The target is a DUF3368 domain-containing protein from Thermoanaerobacteraceae.

Target sequence: MRKVVANSTPLIILSNINKIKILEQLYGTIYVPFGVFEEVNFAGDFKNYDFIKIVNIKNKEAKQFFPVSLHKGEIEVMILAKEINADLCIIDDYLARKHAKNLGLTVTGTLGVLIKSTENCTMKS

Starting nanobody, numbered sequentially along the chain: QVQLQESGGGLVQAGGSLRLSCAASGHTGIFLTMGWFRQAPGKEREFVGAITFIGRYTSYADSVKDRFTISRDNAKNTVYLEMNNLKPEDTAVYYCAASDIQTPKLGSLGLYDYWGQGTQVTVSS

A model of the two together, with the target as the first chain:
């Protein structure tokens, strides 16, 4: 089973267009660091989705090795991704995506998720 | 070295009330989920109820719904179980449990990594 970590922006966008369930269909469980929720205060939107797990990062000292230009939620996404050996990170911000790739993490954005879902919808039986 | 310490157990007559507390120490942050399980002699440990940090969402086992109330004090990293209209079948050792994970389904034993030693609750008829 794939381990996928998501930032707040992809979750908000997919929720607003009523396509959040695509994440379950494509990836199964979605891991979200607690720092992402602190920034956006959307706790109520996610409590109805069994496939979303909100997680405290364990290695909080690792934050000090990240550039100050990154938001704390994005830093926690990358830390959590390393902690759980994530197969994919869903991040939209350009600088955050660039930094995640430099860490050896595999990255996609909200558009990448939507494109992947249409490829699955066009699969022949 | 996280430790959970239950208190408030004891002997109470049927129809009575009891309030359990569980204080956490050794954790450098806030548990995302705290809850209660119980185990009667010769039975498996069963879910009683839990409360989340984000949104303060609560979930209860059907057998205790409307009689038990869970609350938490985040400043003290403490969870409470208020038990009303107690019945002899509520007799058990009550265990405090905590997790660094929040999911919508709170009743799974595997969600909880930290456990207290338990406090005895005995309800006489």
């Amino acid at each position: 089973m794939r381990k996928v970590v998501a930032n707040s922006t992809p979750l908000i966008i997919l929720s607003n267009i009523n396509k959040i369930k695509i994440l379950e269909q494509l990836y199964g469980t979605i891991y979200v660091p607690f720092g992402v929720f602190e920034e956006v205060n959307f706790a109520g939107d996610f409590k109805n989705y069994d496939f979303i797990k909100i997680v405290n990062i364990k290695n909080k000292e690792a934050k000090q090795f990240f550039p100050v230009s990154l938001h704390k939620g994005e830093i926690e996404v990358m830390i959590l991704a390393k902690e759980i050996n994530a197969d994919l990170c869903i991040i939209d911000d350009y600088l955050a995506r660039k930094h995640a790739k430099n860490l050896g993490l595999t990255v996609t954005g909200t558009l990448g998720v939507l494109i992947k879902s249409t490829e699955n919808c066009t699969m022949k039986s | 070295q996280v430790q959970l310490q239950e208190s408030g157990g004891g002997l109470v007559q049927a129809g009575g009330s009891l309030r359990l507390s569980c204080a956490a120490s050794g954790h450098t942050g806030i548990f995302l989920t705290m809850g209660w399980f119980r185990q009667a002699p010769g039975k498996e440990r069963e879910f009683v109820g839990a409360i989340t940090f984000i949104g303060r969402y609560t979930s209860y086992a059907d057998s205790v719904k409307d009689r038990f109330t869970i609350s938490r004090d985040n400043a003290k990293n403490t969870v409470y179980l208020e038990m009303n209209n107690l019945k002899p079948e509520d007799t058990a050792v009550y265990y405090c449990a905590a997790s660094d994970i929040q999911t919508p389904k709170l009743g799974s034993l595997g969600l909880y990594d930290y456990w207290g030693q338990g406090t005895q609750v005995t309800v006489s008829s």

All structures and binding effects described here are computed, not measured.

## Round 1: positions 57 and 101

The nanobody receives phenylalanine in place of Tyr57 and arginine in place of Ile101, and is a much poorer predicted binder. Originally, Tyr57 in CDR2 rests against target Lys47, and Ile101 in CDR3 against target Val55. The variant cannot be placed reliably. A positive charge may suit the valine's neighborhood poorly, but either mutation could be responsible. The starting design remains the running best.

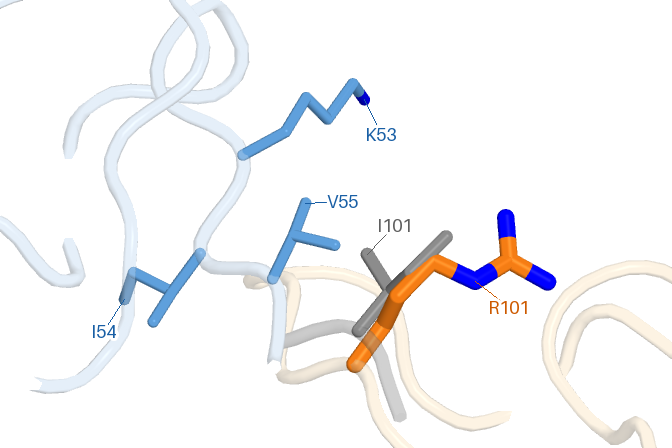
Arginine in place of Ile101 near target Lys53, Ile54 and Val55, with the old side chain gray, the new one orange and target residues blue. Only one of the repeated predictions is pictured each time, with dashes for its possible hydrogen bonds; the discussion ignores those that don't recur across predictions.

## Round 2: position 54

Asparagine in place of the nanobody's Ile54 is predicted to be deleterious and is dropped. This CDR2 isoleucine lies against a hydrophobic patch formed by the target's Phe34, Phe37 and Ile54. The variant has no dependable pose, plausibly because an amide gives up water without finding hydrogen-bond partners there.

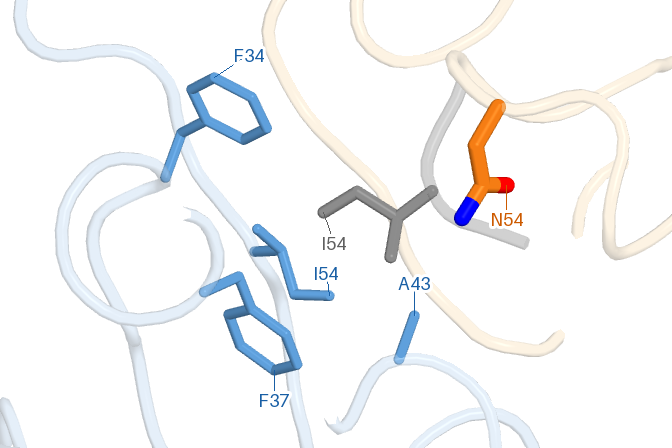
Asparagine in place of binder Ile54, overlaid on the earlier pose near target Phe34, Phe37, Ala43 and Ile54.

## Round 3: position 28

Aspartate in place of Thr28 is predicted to be neutral and is not kept. The CDR1 threonine only grazes target Lys60, whereas the aspartate forms a backbone hydrogen bond with it. Opposite charges look attractive, but no salt bridge appears.

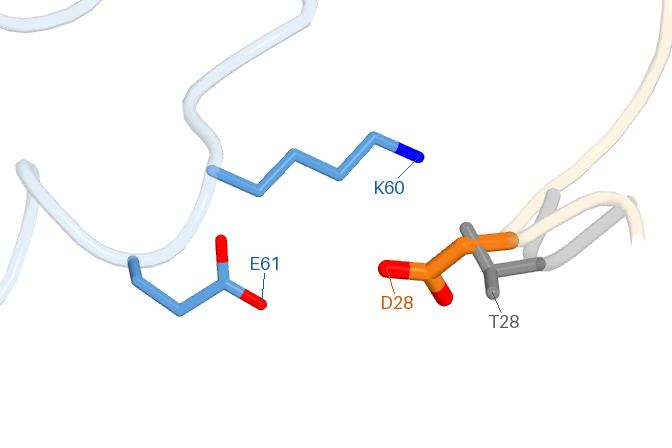
Aspartate in place of Thr28, beside target Lys60 and Glu61.

## Round 4: positions 27 and 32

With threonine in place of His27 and glycine in place of Leu32, the design comes out far behind the running best in the prediction. In CDR1, His27 merely brushes target Asn56, while Leu32 contacts target Phe34, Ile54, Val55 and Asn56. No reliable complex emerges. Removing the well-connected leucine side chain is the likelier cause, although it is not tested alone.

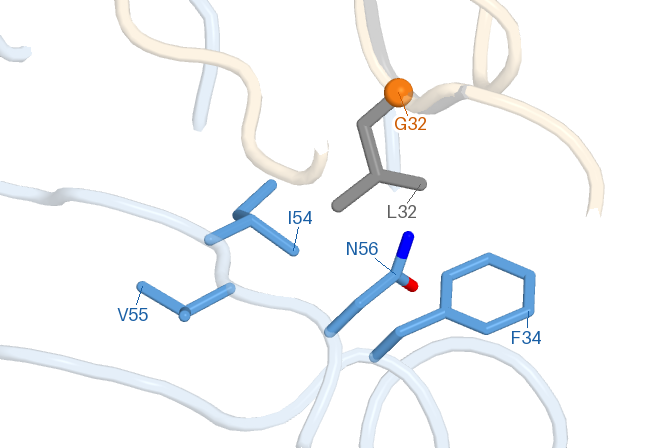
Glycine in place of Leu32, overlaid on the earlier pose near target Phe34, Ile54, Val55 and Asn56.

## Round 5: position 28

Methionine in place of Thr28 leaves predicted binding about the same, and the running best stands. Like threonine, it only skims target Lys60. Polar, acidic and hydrophobic residues all fare similarly, suggesting that this side chain matters little.

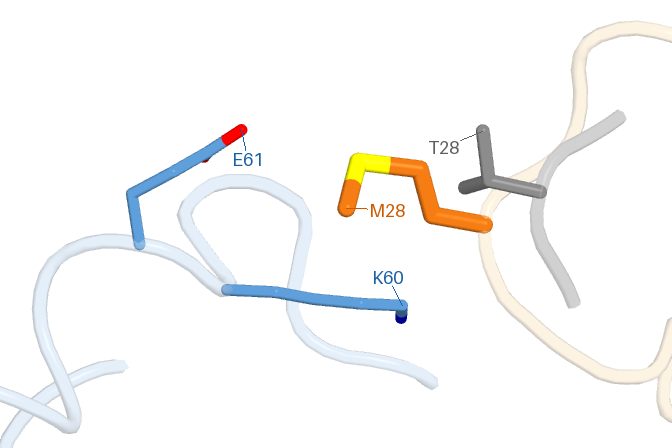
Methionine in place of Thr28, beside target Lys60 and Glu61.

## Round 6: positions 53 and 100

Valine in place of Phe53, with threonine in place of Asp100, is expected to give a much weaker binder and is discarded. Phe53 in CDR2 meets target Phe34. Asp100 in CDR3 lies against target Asn56, making a backbone-to-backbone hydrogen bond and a further hydrogen bond with it. The variant's pose is uncertain, and the loss could reflect the missing aromatic ring, disturbed hydrogen bonding or both.

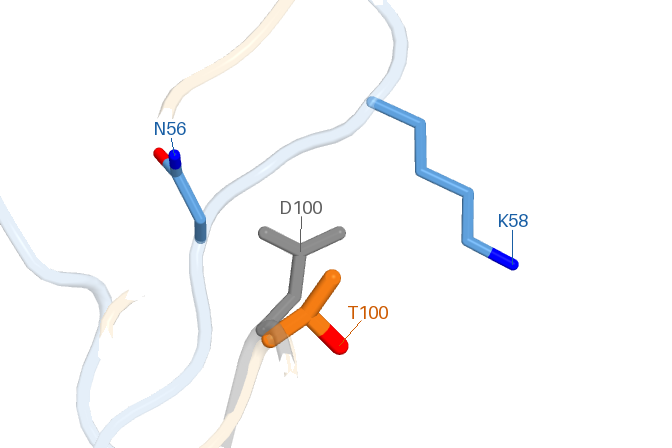
Threonine in place of Asp100, near target Asn56 and Lys58.

## Round 7: positions 27 and 32

Glutamine in place of both His27 and Leu32 is predicted to be strongly deleterious, so neither mutation is kept. Again the binding arrangement is unresolved. Glutamine restores the bulk that glycine lacks, but its polar tip probably suits target Phe34, Ile54 and Val55 poorly. The peripheral mutation at 27 may also contribute.

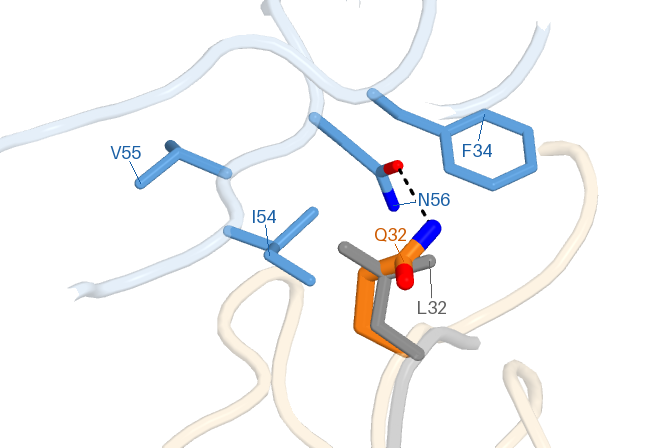
Glutamine in place of Leu32, near target Phe34, Ile54, Val55 and Asn56.

## Round 8: position 30

Proline in place of Ile30 makes a better predicted binder, which becomes the running best. It preserves the isoleucine's backbone hydrogen bond to target Asn56 and adds contact with target Phe34. Nearby, the nanobody's Thr28 gains a backbone hydrogen bond to target Lys60. Proline rings sit well against aromatic side chains, and this one may also steady CDR1.

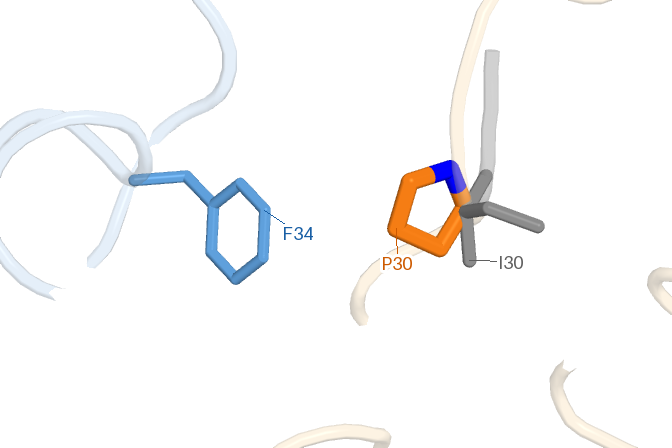
Proline in place of Ile30, beside target Phe34.

## Round 9: positions 28 and 57

Aspartate in place of Thr28, together with serine in place of Tyr57, comes out ahead in the prediction, and both are carried forward. Position 28 keeps its backbone hydrogen bond to target Lys60. Serine gives up the tyrosine's contact with target Lys47 and finds no lasting partner, while the nanobody's Pro104 gains contact with target Asn48. The smaller residue may let the loops settle differently. Aspartate was neutral earlier, but before Pro30 was present, so the credit cannot be assigned.

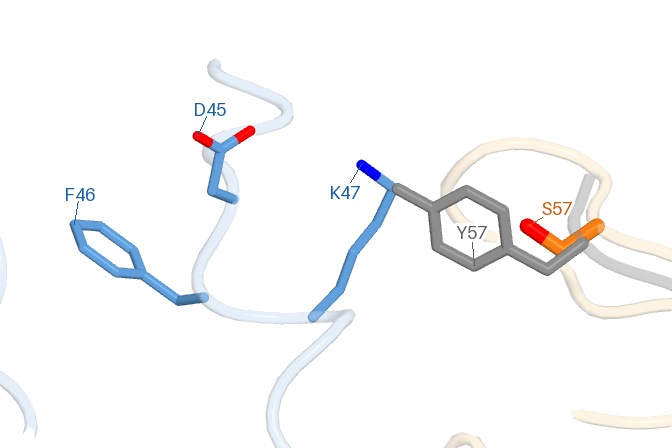
Serine in place of Tyr57, near target Asp45, Phe46 and Lys47.

## Round 10: positions 30, 31, 53 and 101

This round puts isoleucine in place of Pro30, leucine in place of Phe31, aspartate in place of Phe53 and tyrosine in place of Ile101. The variant is a far poorer predicted binder and is set aside. In the running best, Phe31 lightly touches target Asn56, and Ile101 skims target Lys53, Ile54 and Val55. Pro30 and Phe53 both meet target Phe34, so undoing the proline and adding a charge there could explain why no credible pose is found.

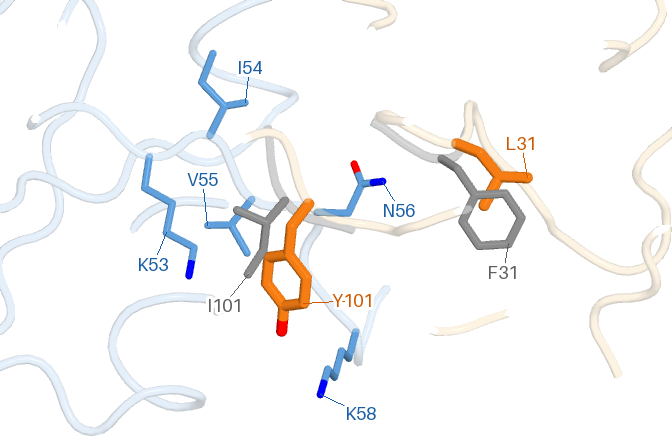
Tyrosine in place of Ile101 and leucine in place of Phe31, near target Lys53 through Asn56 and Lys58.

## Round 11: positions 29, 53, 54 and 101

The mutations are glutamate in place of Gly29, leucine in place of Phe53, arginine in place of Ile54 and tyrosine in place of Ile101. The design falls far behind in the prediction, and none is retained. Gly29 and Ile101 had only marginal contacts, whereas positions 53 and 54 covered the hydrophobic patch around target Phe34. With no trustworthy pose the cause is uncertain, but a long, charged arginine on that patch is a reasonable suspect.

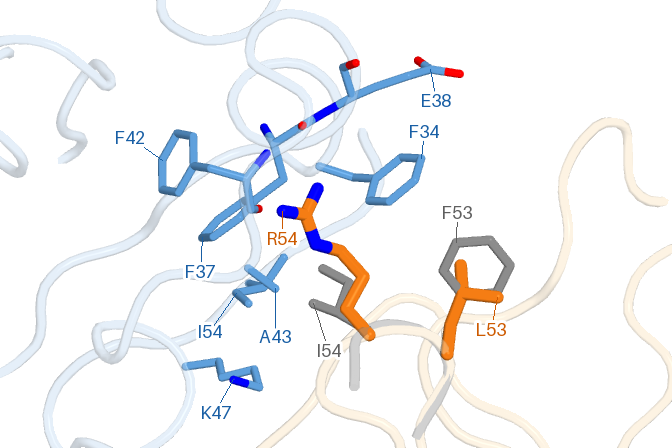
Arginine in place of binder Ile54 and leucine in place of Phe53, overlaid on the earlier pose near target Phe34, Phe37, Glu38 and Ile54.

## Round 12: positions 32 and 53

Isoleucine in place of Leu32 and tyrosine in place of Phe53 yield a design expected to be a much weaker binder, and the running best is unchanged. Both original residues contact target Phe34, and the variant cannot be positioned with confidence. Even conservative mutations alter fit: isoleucine branches closer to the backbone, and tyrosine adds a hydroxyl. Either might be disruptive.

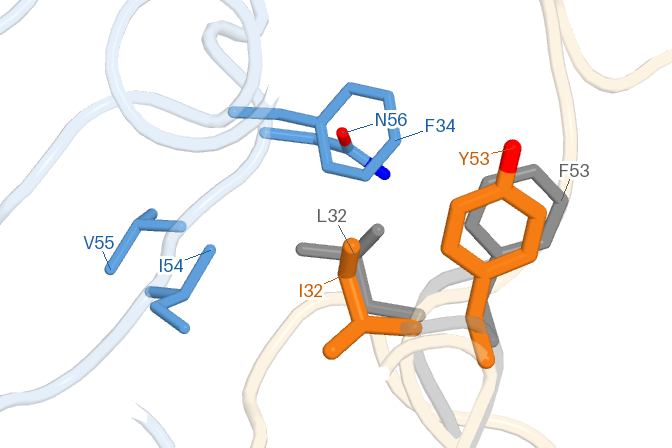
Isoleucine in place of Leu32 and tyrosine in place of Phe53, near target Phe34, Ile54, Val55 and Asn56.

## Round 13: position 53

Alanine in place of Phe53 is predicted to be deleterious and is not adopted. The phenylalanine reaches target Phe34, but alanine makes no consistent contact. In this setting, the aromatic pairing appears to contribute.

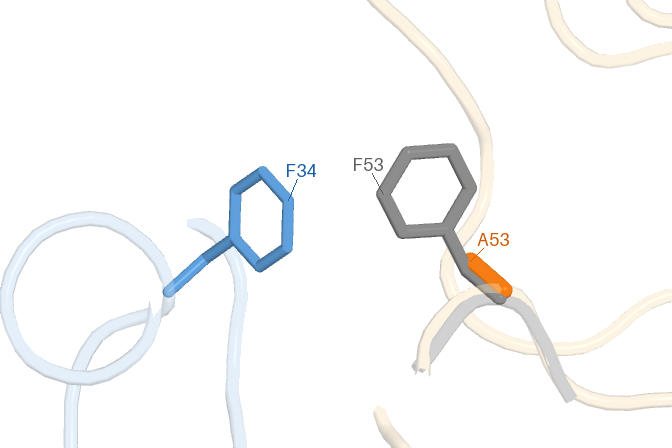
Alanine in place of Phe53, near target Phe34.

## Round 14: positions 53, 54, 103 and 104

Alanine in place of Phe53, valine in place of Ile54, and isoleucine in place of both Thr103 and Pro104 give a better predicted binder and a new running best. Ala53 only grazes target Phe34, while Val54 keeps the isoleucine's contacts with target Phe34, Phe37 and Ile54. In CDR3, Ile103 turns the threonine's glancing touch on target Lys53 into a fuller contact, and Ile101 now lies against that lysine too. Ile104 retains the proline's contacts with target Asn48 and Asp50 but loses target Tyr49.

Lysine's hydrocarbon stem is a reasonable partner for isoleucine, which may explain some of the gain. Since Ala53 alone was unfavorable, the other mutations apparently compensate for it or change its setting.

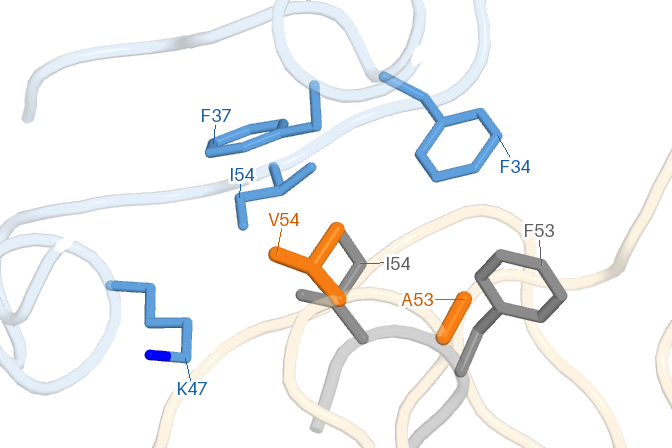
Valine in place of binder Ile54 and alanine in place of Phe53, near target Phe34, Phe37, Lys47 and Ile54.

## Round 15: positions 54 and 104

Isoleucine in place of Val54, with alanine in place of Ile104, is predicted to be strongly deleterious and is rejected. The restored isoleucine reaches the same target residues as valine, but Ala104 loses hold of target Asn48 and Asp50. This points to a need for bulk at 104, though the mutations are not separated.

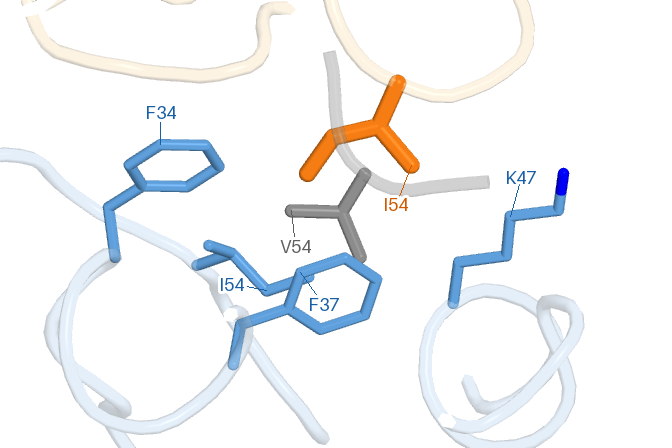
Isoleucine in place of Val54, near target Phe34, Phe37, Lys47 and Ile54.

## What the predictions favor

The best design overall comes from round 14. It has a confidently modelled interface and is expected to be a much stronger binder than the starting nanobody.

Final sequence: QVQLQESGGGLVQAGGSLRLSCAASGHDGPFLTMGWFRQAPGKEREFVGAITAVGRSTSYADSVKDRFTISRDNAKNTVYLEMNNLKPEDTAVYYCAASDIQIIKLGSLGLYDYWGQGTQVTVSS

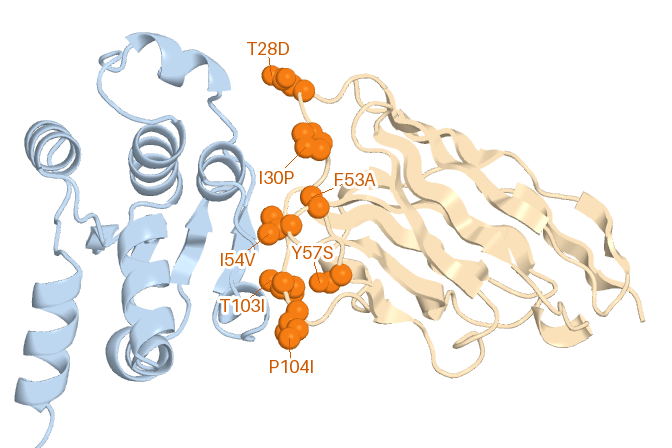
The final complex, with the target pale blue, the nanobody pale orange and side chains that differ from the start as orange spheres.

The predictions favor compact hydrophobic side chains around the target's Phe34, Phe37 and Ile54: proline at binder position 30, leucine at 32, and valine or isoleucine at 54. They also favor keeping the hydrogen bonds from Pro30 and Asp100 to target Asn56, and the backbone pairing of Gln102 with target Ile54. In CDR3, the preferred design sets isoleucines at 101 and 103 against target Lys53, and another at 104 against target Asn48 and Asp50.

Position 28 tolerates varied side chains, and position 57 does not need its ring. The predictions argue against a polar residue at 54 and against trimming Phe53 without accompanying changes. Less certainly, because they were tested only in combination, replacing Leu32 or Asp100, putting arginine or tyrosine at 101, and shrinking 104 to alanine are also best avoided.